The target is a DUF695 domain-containing protein from Sphingomonadales: MGLHGPSLSRYRSGMPSSADRALYSNLVIIRWQYADANAGALPDDDTLERMTEFEDAVLEAADHEKYWGSGVAVLTENGVREWRFYTPDTSEFMDNFNRVLADKDAYPIDFQVFDDPEWIALAELQSAQSDGDGDDEDI

The starting binder is a 116-residue nanobody (VHH): QLQLVESGGGLVQAGGSMRLSCAASGSISNYMMGWHRQAPGKQRELVAAILGDWTDYDDSVKGRFTISRDNTKNTVYLQMNSLKVEDTAVYYCARGINPYGGAYYWGQGTQVTVSS

Predicted complex (target, then binder):
Amino acid sequence: MGLHGPSLSRYRSGMPSSADRALYSNLVIIRWQYADANAGALPDDDTLERMTEFEDAVLEAADHEKYWGSGVAVLTENGVREWRFYTPDTSEFMDNFNRVLADKDAYPIDFQVFDDPEWIALAELQSAQSDGDGDDEDI
Amino acid sequence: QLQLVESGGGLVQAGGSMRLSCAASGSISNYMMGWHRQAPGKQRELVAAILGDWTDYDDSVKGRFTISRDNTKNTVYLQMNSLKVEDTAVYYCARGINPYGGAYYWGQGTQVTVSS
Repeated sequence: MGLHGPSLSRYRSGMPSSADRALYSNLVIIRWQYADANAGALPDDDTLERMTEFEDAVLEAADHEKYWGSGVAVLTENGVREWRFYTPDTSEFMDNFNRVLADKDAYPIDFQVFDDPEWIALAELQSAQSDGDGDDEDI
Repeated sequence: QLQLVESGGGLVQAGGSMRLSCAASGSISNYMMGWHRQAPGKQRELVAAILGDWTDYDDSVKGRFTISRDNTKNTVYLQMNSLKVEDTAVYYCARGINPYGGAYYWGQGTQVTVSS
């Protein structure tokens, strides 16, 4: 018996040029654990409100300013919501991220950073959506 | 579960140096790591953080303390120079530090005592 939770995925459908990918070579993943992995739930309304406040502040600034980060995915699954960015410079990303949130209460987030100059992580999300189009596996 | 174990604390005279180590039971290479401290009767405060090439420091330790990591050993370090009596505290290693002081995982702490 396995536990399955609902999942939601939102991600960029296209790819920038290879030169732009090589410039924005750092993948930053921000994770907010809102439930245990086997709880099988989406965030409740209070958590969603806080996530929306966070998301509006960070994604709007990154999309408007562009030079420090490009938001490419928001993934919700197994009690965790992730926001994924590519950035040319982790330090520039963190300095601007901190500036954008300076007047907000703390959020329960964790950070990871990976070198991904070919944007493999985004390509895998795009490919998984294509694979998951519901070819029949009944039997 | 991730385990974080601090070591290297002890007694040191003001003006001296000390290096703290934090050994992790699993990979930390891609995570934000940091050091916090708690002096008697005070709240725990962020001292230093590291994520990739990014580092940040509390103003009270800038220029004296240096955070670093050795990803092959799953270890984070805090080099503390020009120690002052006010640096006396229990120092905690942490993973998952947000910019405003929260963390998902904490070590047990190591005592640093700076005598005048």

The site combines a target helix, which carries Thr90, Ser91, Met94, Asp95 and Asn98, a loop that includes Asp105 to Pro108, and a strand running from Ile109 to Phe114. Residues are numbered sequentially along each chain, without an antibody scheme. Every structure and binding outcome described here is computed, and none comes from an experiment.

In the starting binder, CDR1 lies along the strand, where Asn30 and Met32 form backbone hydrogen bonds with target Val113 and Phe111, respectively. In CDR2, Leu51 spans helix and strand while Trp54 rests on the helix, and CDR3 reaches toward the loop. Each variant is made from the running best, initially this binder, and its changes are carried forward only if predicted binding improves.

With N30I+Y31I in place, the binder is predicted to underperform the running best by a wide margin. In CDR1, Asn30 originally hydrogen-bonds to the backbone of target Val113 and lies against Phe114, while Tyr31 contacts target Gln112. The double isoleucine variant cannot be placed reliably on the target, so its contacts are unknown.

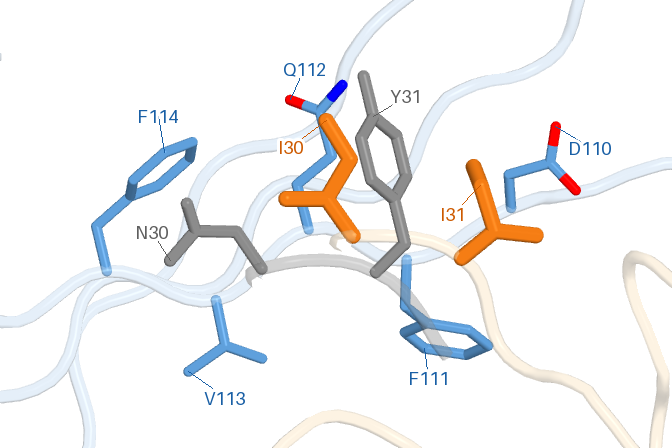
N30I+Y31I beside target Asp110 to Phe114, with old side chains in gray, new ones in orange and target residues in blue. Only one of the repeated predictions is pictured each time, with dashes for its possible hydrogen bonds; only those that persist from model to model count as bonds in the text.

In the I97L variant, the modelled bond with the target is about as strong as in the running best. Ile97 in CDR3 only grazes target Phe111, whereas leucine settles against target Pro108 and Ile109. The added nonpolar contact brings no evident advantage, and the change is not kept.

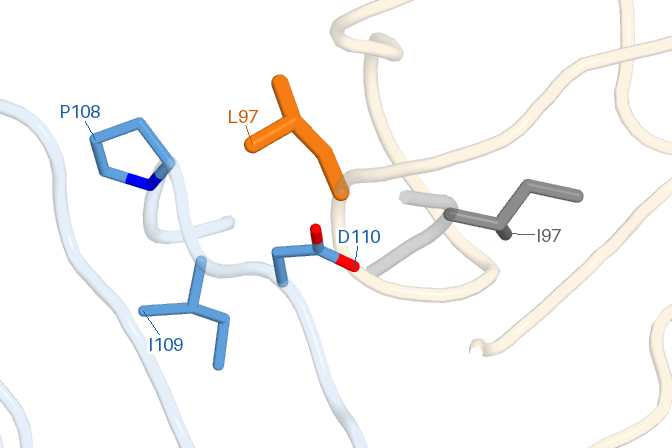
I97L beside target Pro108, Ile109 and Asp110.

The N30H+Y31V variant's predicted engagement with the target fades. His30 keeps the backbone pairing with target Val113 but lacks asparagine's additional hydrogen bond, and Val31 scarcely reaches target Gln112. Binder Met32 loses its backbone bond to Phe111 and its contact with Met94, while binder Leu51 leaves Gln112. This suggests a poorer fit of CDR1 along the strand.

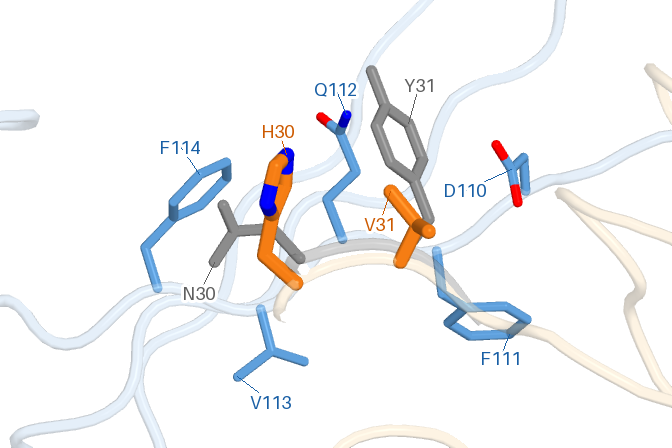
N30H+Y31V along the target strand from Asp110 to Phe114.

When introduced into this binder, G96R+N98W is predicted to impair binding. In CDR3, Trp98 trades asparagine's hydrogen bond to the target Tyr107 backbone for packing against target Phe97, Leu101, Ile109 and Phe111, with hydrogen bonds to target Asn98 and Ile109. Arg96 merely brushes target Asp110. Elsewhere, binder Met32 leaves Met94 and binder Tyr104 loses its bond to Pro108, so accommodating the larger residues may cost more than the new contacts return.

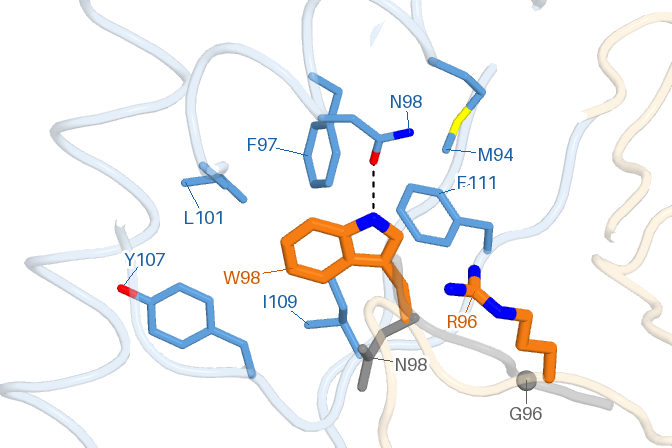
G96R+N98W with target residues including Phe97, Asn98, Leu101, Ile109 and Phe111.

Grafting G52L+R95Y onto the running best loosens its computed grip on the target. Leu52 in CDR2 gains contact with target Thr90 and Val113, but neighboring Leu51 loses target Phe111 and Gln112. In CDR3, the salt bridge from Arg95 to target Asp110 disappears, and the neutral tyrosine finds no lasting partner. Either loss could account for the result.

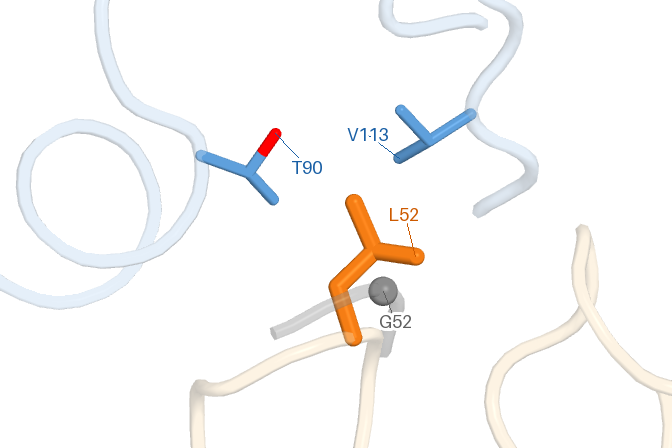
G52L beside target Thr90 and Val113.

The N30Q+W54A form of the binder is expected to grip the target far less tightly. No dependable binding arrangement emerges. Trp54 normally covers target Ser91 and Met94 and hydrogen-bonds to Asp95, roles that alanine's methyl group is ill suited to fill. Glutamine also lengthens the binder side chain beside target Val113, so the decline cannot be assigned to W54A alone.

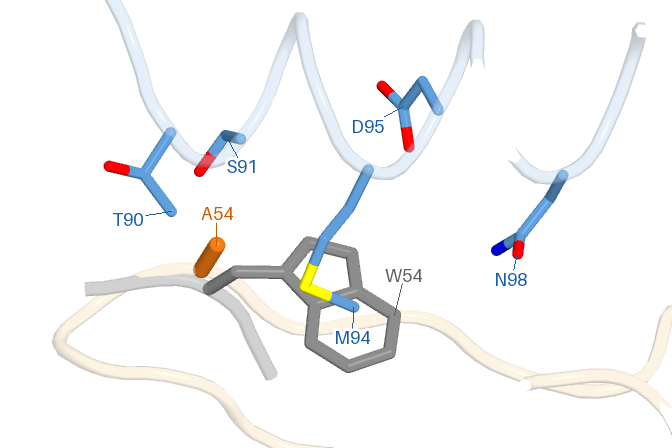
W54A against target Thr90, Ser91, Met94, Asp95 and Asn98.

With L51N+W54Y in place, the binder falls far below the running best in predicted binding. Leu51 originally sits against target Thr90, Met94, Phe111, Gln112 and Val113, a largely nonpolar patch that probably suits an amide poorly. Tyrosine also alters the ring and hydrogen-bond donor facing target Asp95. The variant's placement is too uncertain to show what either new residue does.

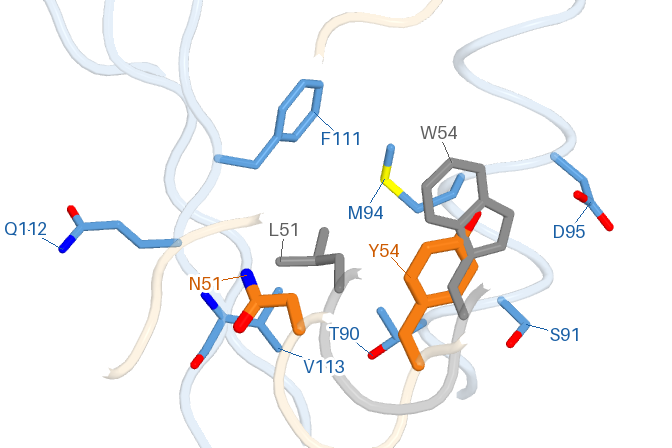
L51N+W54Y with target residues including Thr90, Met94, Asp95, Phe111 and Val113.

In the G96Y+N98Y variant, the computed bond with the target is much weaker than in the running best. Tyr96 hardly meets target Asp110, and Tyr98 lies against target Pro108 and Ile109 in place of the earlier bond to Tyr107. Binder Met32 loses its Met94 contact and Phe111 backbone bond, and binder Leu51 leaves Thr90. Added bulk in CDR3 may therefore displace the other binding loops.

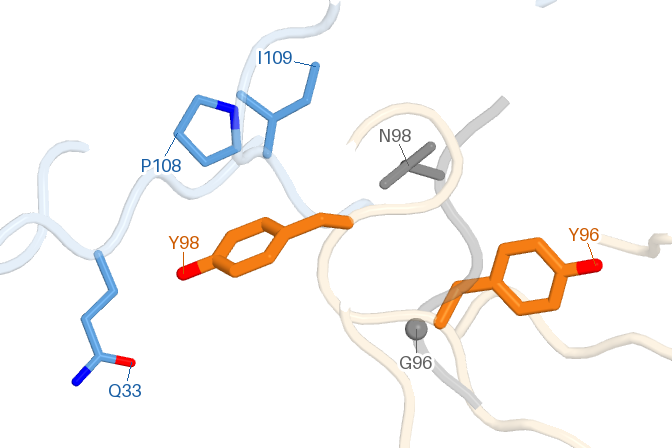
G96Y+N98Y near target Gln33, Pro108 and Ile109, with the old binder superimposed on the new pose.

The M32D+L51Y variant's engagement with the target is predicted to fade sharply. Binder Met32 and Leu51 both normally cover target Met94 and Phe111. A carboxylate would be costly to bury on that hydrophobic surface, and a tyrosine ring may crowd it, but the variant yields no reliable complex in which to check either explanation.

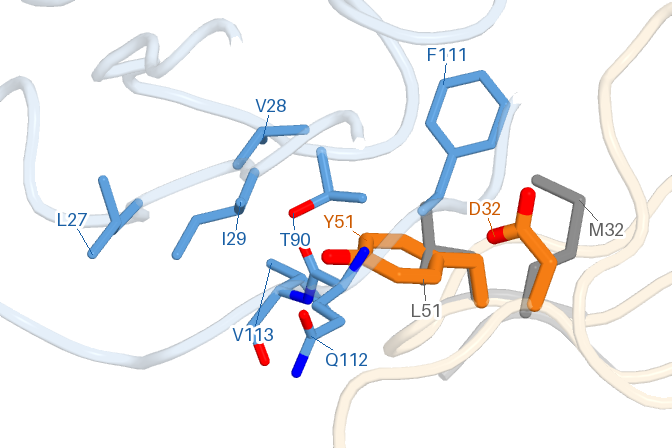
M32D+L51Y superimposed on the earlier pose, near target Leu27 to Ile29, Thr90 and Phe111 to Val113.

When introduced into this binder, N98D+Y100F severely impairs modelled binding. Binder Asn98 and Tyr100 originally hydrogen-bond to the backbones of target Tyr107 and Asn98, respectively. Afterward, Asp98 only skims target Pro108 and Phe100 rests on target Ala106. Neither new side chain can donate a hydrogen bond to a backbone carbonyl, which may leave CDR3 poorly anchored.

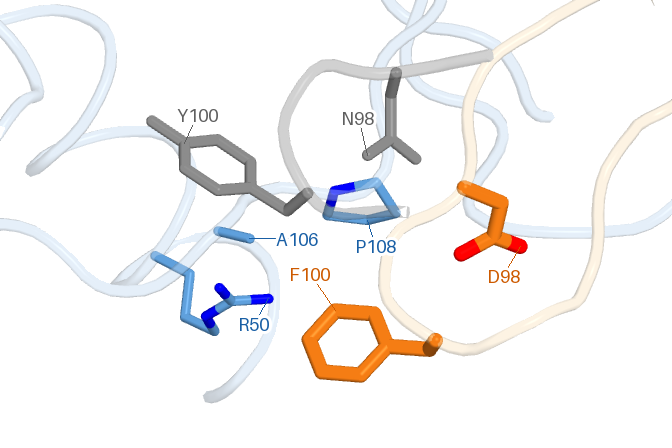
N98D+Y100F near target Arg50, Ala106 and Pro108, with the old binder superimposed on the new pose.

Grafting I97M+P99F onto the running best leaves its predicted grip essentially unchanged. Met97 remains at the margin of the interface, as isoleucine does. Phe99 keeps proline's contacts with target Asn98 and Phe111 and adds target Phe97, while binder Leu51 loses Gln112. Gain and loss may offset each other, and neither change is kept.

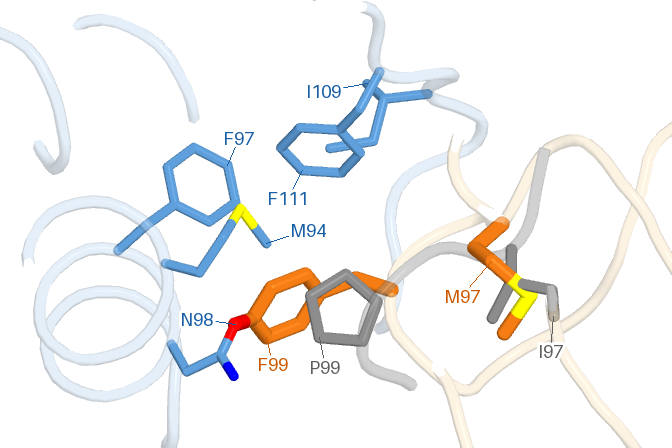
I97M+P99F with target Met94, Phe97, Asn98, Ile109 and Phe111.

The L51T form of the binder is predicted to grip the target much less tightly. This change alone is enough to leave the binder without a well-defined position. Threonine is shorter, more polar and branched nearer the backbone than leucine, and probably cannot fill the space among target Met94, Phe111 and Val113.

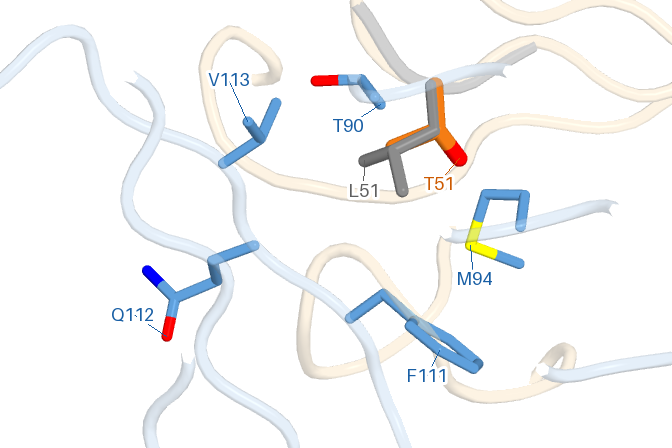
L51T superimposed on the earlier pose, with target Thr90, Met94 and Phe111 to Val113.

With N98W+Y100R in place, the binder is predicted to outperform the running best. Trp98 gives up the bond to target Tyr107, but lies against target Phe97 and Phe111 and hydrogen-bonds to target Asn98. Arg100 loses tyrosine's bond to the target backbone without gaining a steady contact, and binder Leu51 leaves Gln112. The aromatic packing is the visible gain, although the contacts do not establish which change is responsible. Both are carried forward.

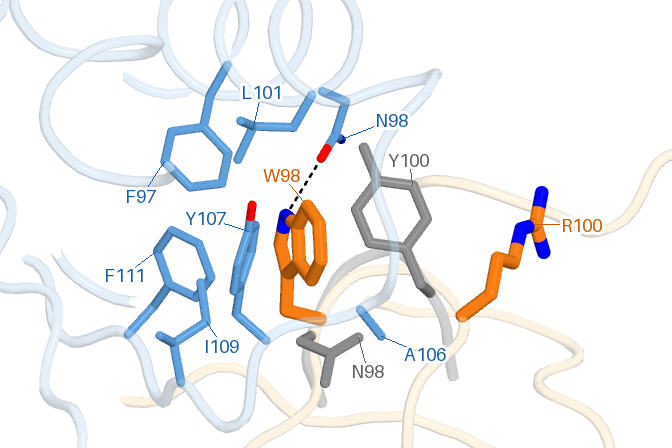
N98W+Y100R with target residues including Phe97, Asn98, Tyr107 and Phe111.

In the D53N+P99N variant, the modelled bond with the target is stronger than in the running best. Asp53 in CDR2 scarcely reaches target Ser91, whereas Asn53 hydrogen-bonds to its backbone and to target Asp89. A neutral amide plausibly suits this acidic neighbor better than another carboxylate. Asn99 contacts target Ala106 in place of proline's now marginal contact with target Asn98, and binder Trp54 gains Thr90. The pair joins the running best, with its separate contributions unresolved.

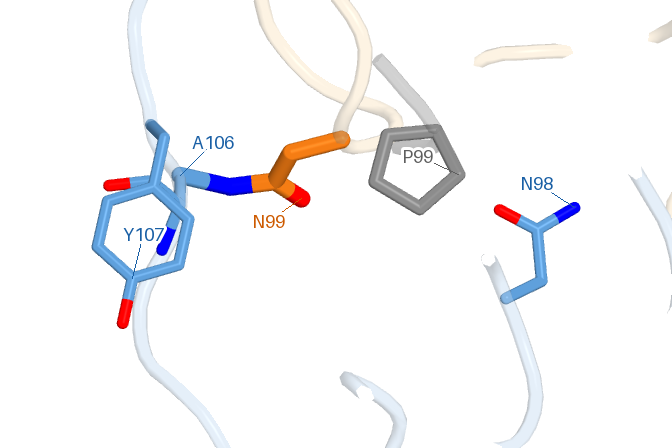
P99N beside target Asn98, Ala106 and Tyr107.

The N30Y variant's engagement with the target is expected to weaken. Tyr30 preserves the backbone bond to target Val113 and the contact with Phe114, but adjacent binder Tyr31 loses a hydrogen bond to Gln112 that it makes in the running best. The ring appears to add nothing while disturbing its neighbor.

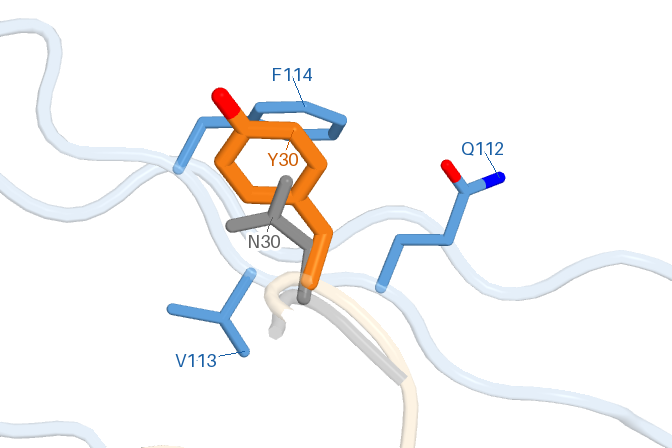
N30Y beside target Gln112, Val113 and Phe114.

When introduced into this binder, N30L+I97R impairs predicted binding. Leu30 retains the contacts with target Val113 and Phe114, and Arg97 rests on target Pro108, as Ile97 now does. The visible loss is the backbone bond between binder Met32 and target Phe111, which again suggests that the alignment of CDR1 is easily upset.

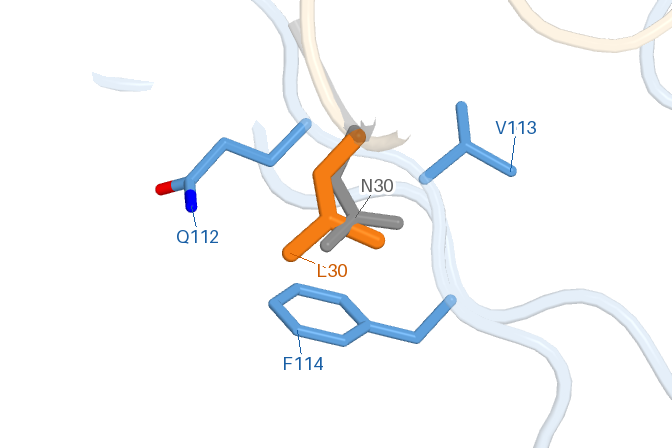
N30L beside target Gln112, Val113 and Phe114.

Grafting N53Y+W98F onto the running best is predicted to loosen its grip. Tyr53 loses the hydrogen bonds to target Asp89 and Ser91, and binder Trp54 leaves Thr90. In the running best, Trp98 contacts target Phe97, Leu101, Ala106, Tyr107, Ile109 and Phe111 and hydrogen-bonds to target Asn98 and Ile109. Phe98 lies only against target Tyr107 to Ile109, without those bonds. Either change may contribute, and a new contact between binder Asn30 and target Val113 does not compensate.

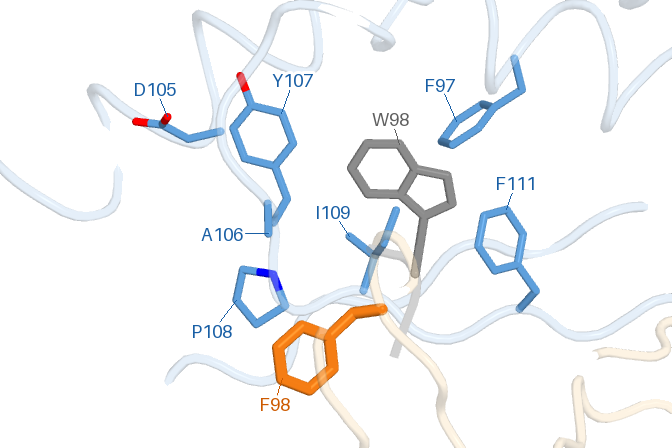
W98F with target Phe97, Asp105 to Ile109 and Phe111.

The W98N form of the binder is predicted to grip the target more tightly. The restored asparagine makes only glancing contacts where tryptophan packs extensively, and binder Tyr31 loses its hydrogen bond to Gln112. However, binder Asn99 gains hydrogen bonds to the backbones of target Asp105 and Tyr107, and binder Leu51 regains Gln112. With Asn99 and Arg100 present, the smaller residue may let CDR3 settle against the target loop. The change is kept.

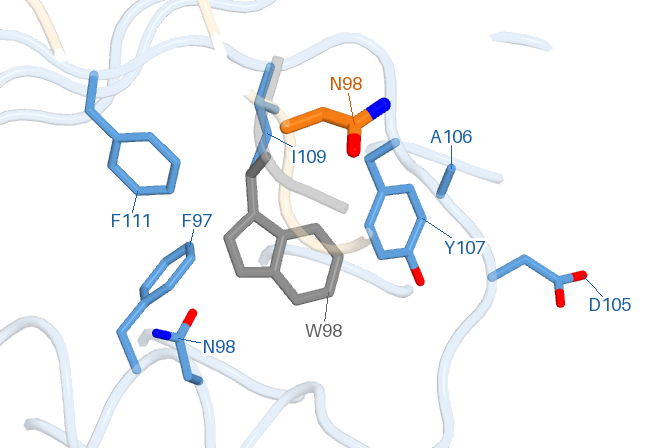
W98N with target residues including Phe97, Asp105, Tyr107 and Phe111.

The best design overall carries D53N+P99N+Y100R and is predicted to bind far better than the starting binder, with a confidently modelled interface: QLQLVESGGGLVQAGGSMRLSCAASGSISNYMMGWHRQAPGKQRELVAAILGNWTDYDDSVKGRFTISRDNTKNTVYLQMNSLKVEDTAVYYCARGINNRGGAYYWGQGTQVTVSS

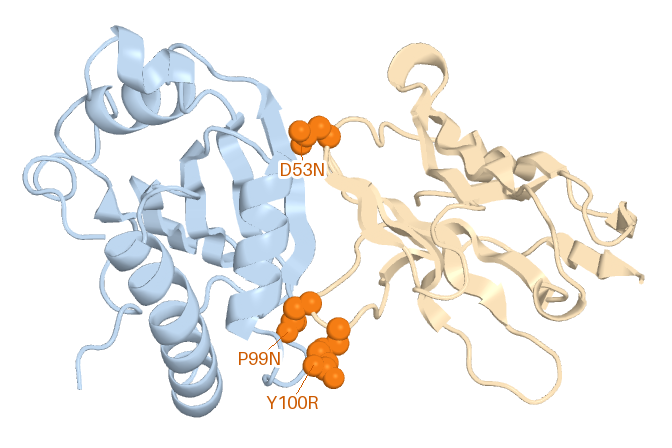
The final complex, with the target in pale blue, the binder in pale orange and the side chains changed by D53N+P99N+Y100R as orange spheres.

The predictions favor a binder that covers target Met94 and Phe111 with the nonpolar side chains of Met32 and Leu51 while pairing its CDR1 backbone with the target strand. Leucine is preferred at binder position 51, where threonine alone is very damaging and asparagine and tyrosine fare similarly in combination with other changes. Asparagine is preferred at position 30, since every variant replacing it does worse, although only tyrosine is tested alone. Near the helix, the favored binder has a neutral amide at position 53 facing target Asp89, and retains Trp54 against target Met94 and Asp95.

At the target loop, the predictions favor polar CDR3 side chains that can bond to exposed backbone. In the final design, binder Asn99 does so at target Asp105 and Tyr107, and binder Arg100 at target Ala102, while binder Tyr104 lies against Pro108 and Ile109. Binder position 97 tolerates leucine, or methionine alongside P99F, without benefit. At position 98, asparagine is preferred over tryptophan once Asn99 and Arg100 are present. The predictions argue against charge on the hydrophobic patch, large residues at binder positions 96 and 98 together, and local packing gained at the expense of the Met32 backbone bond.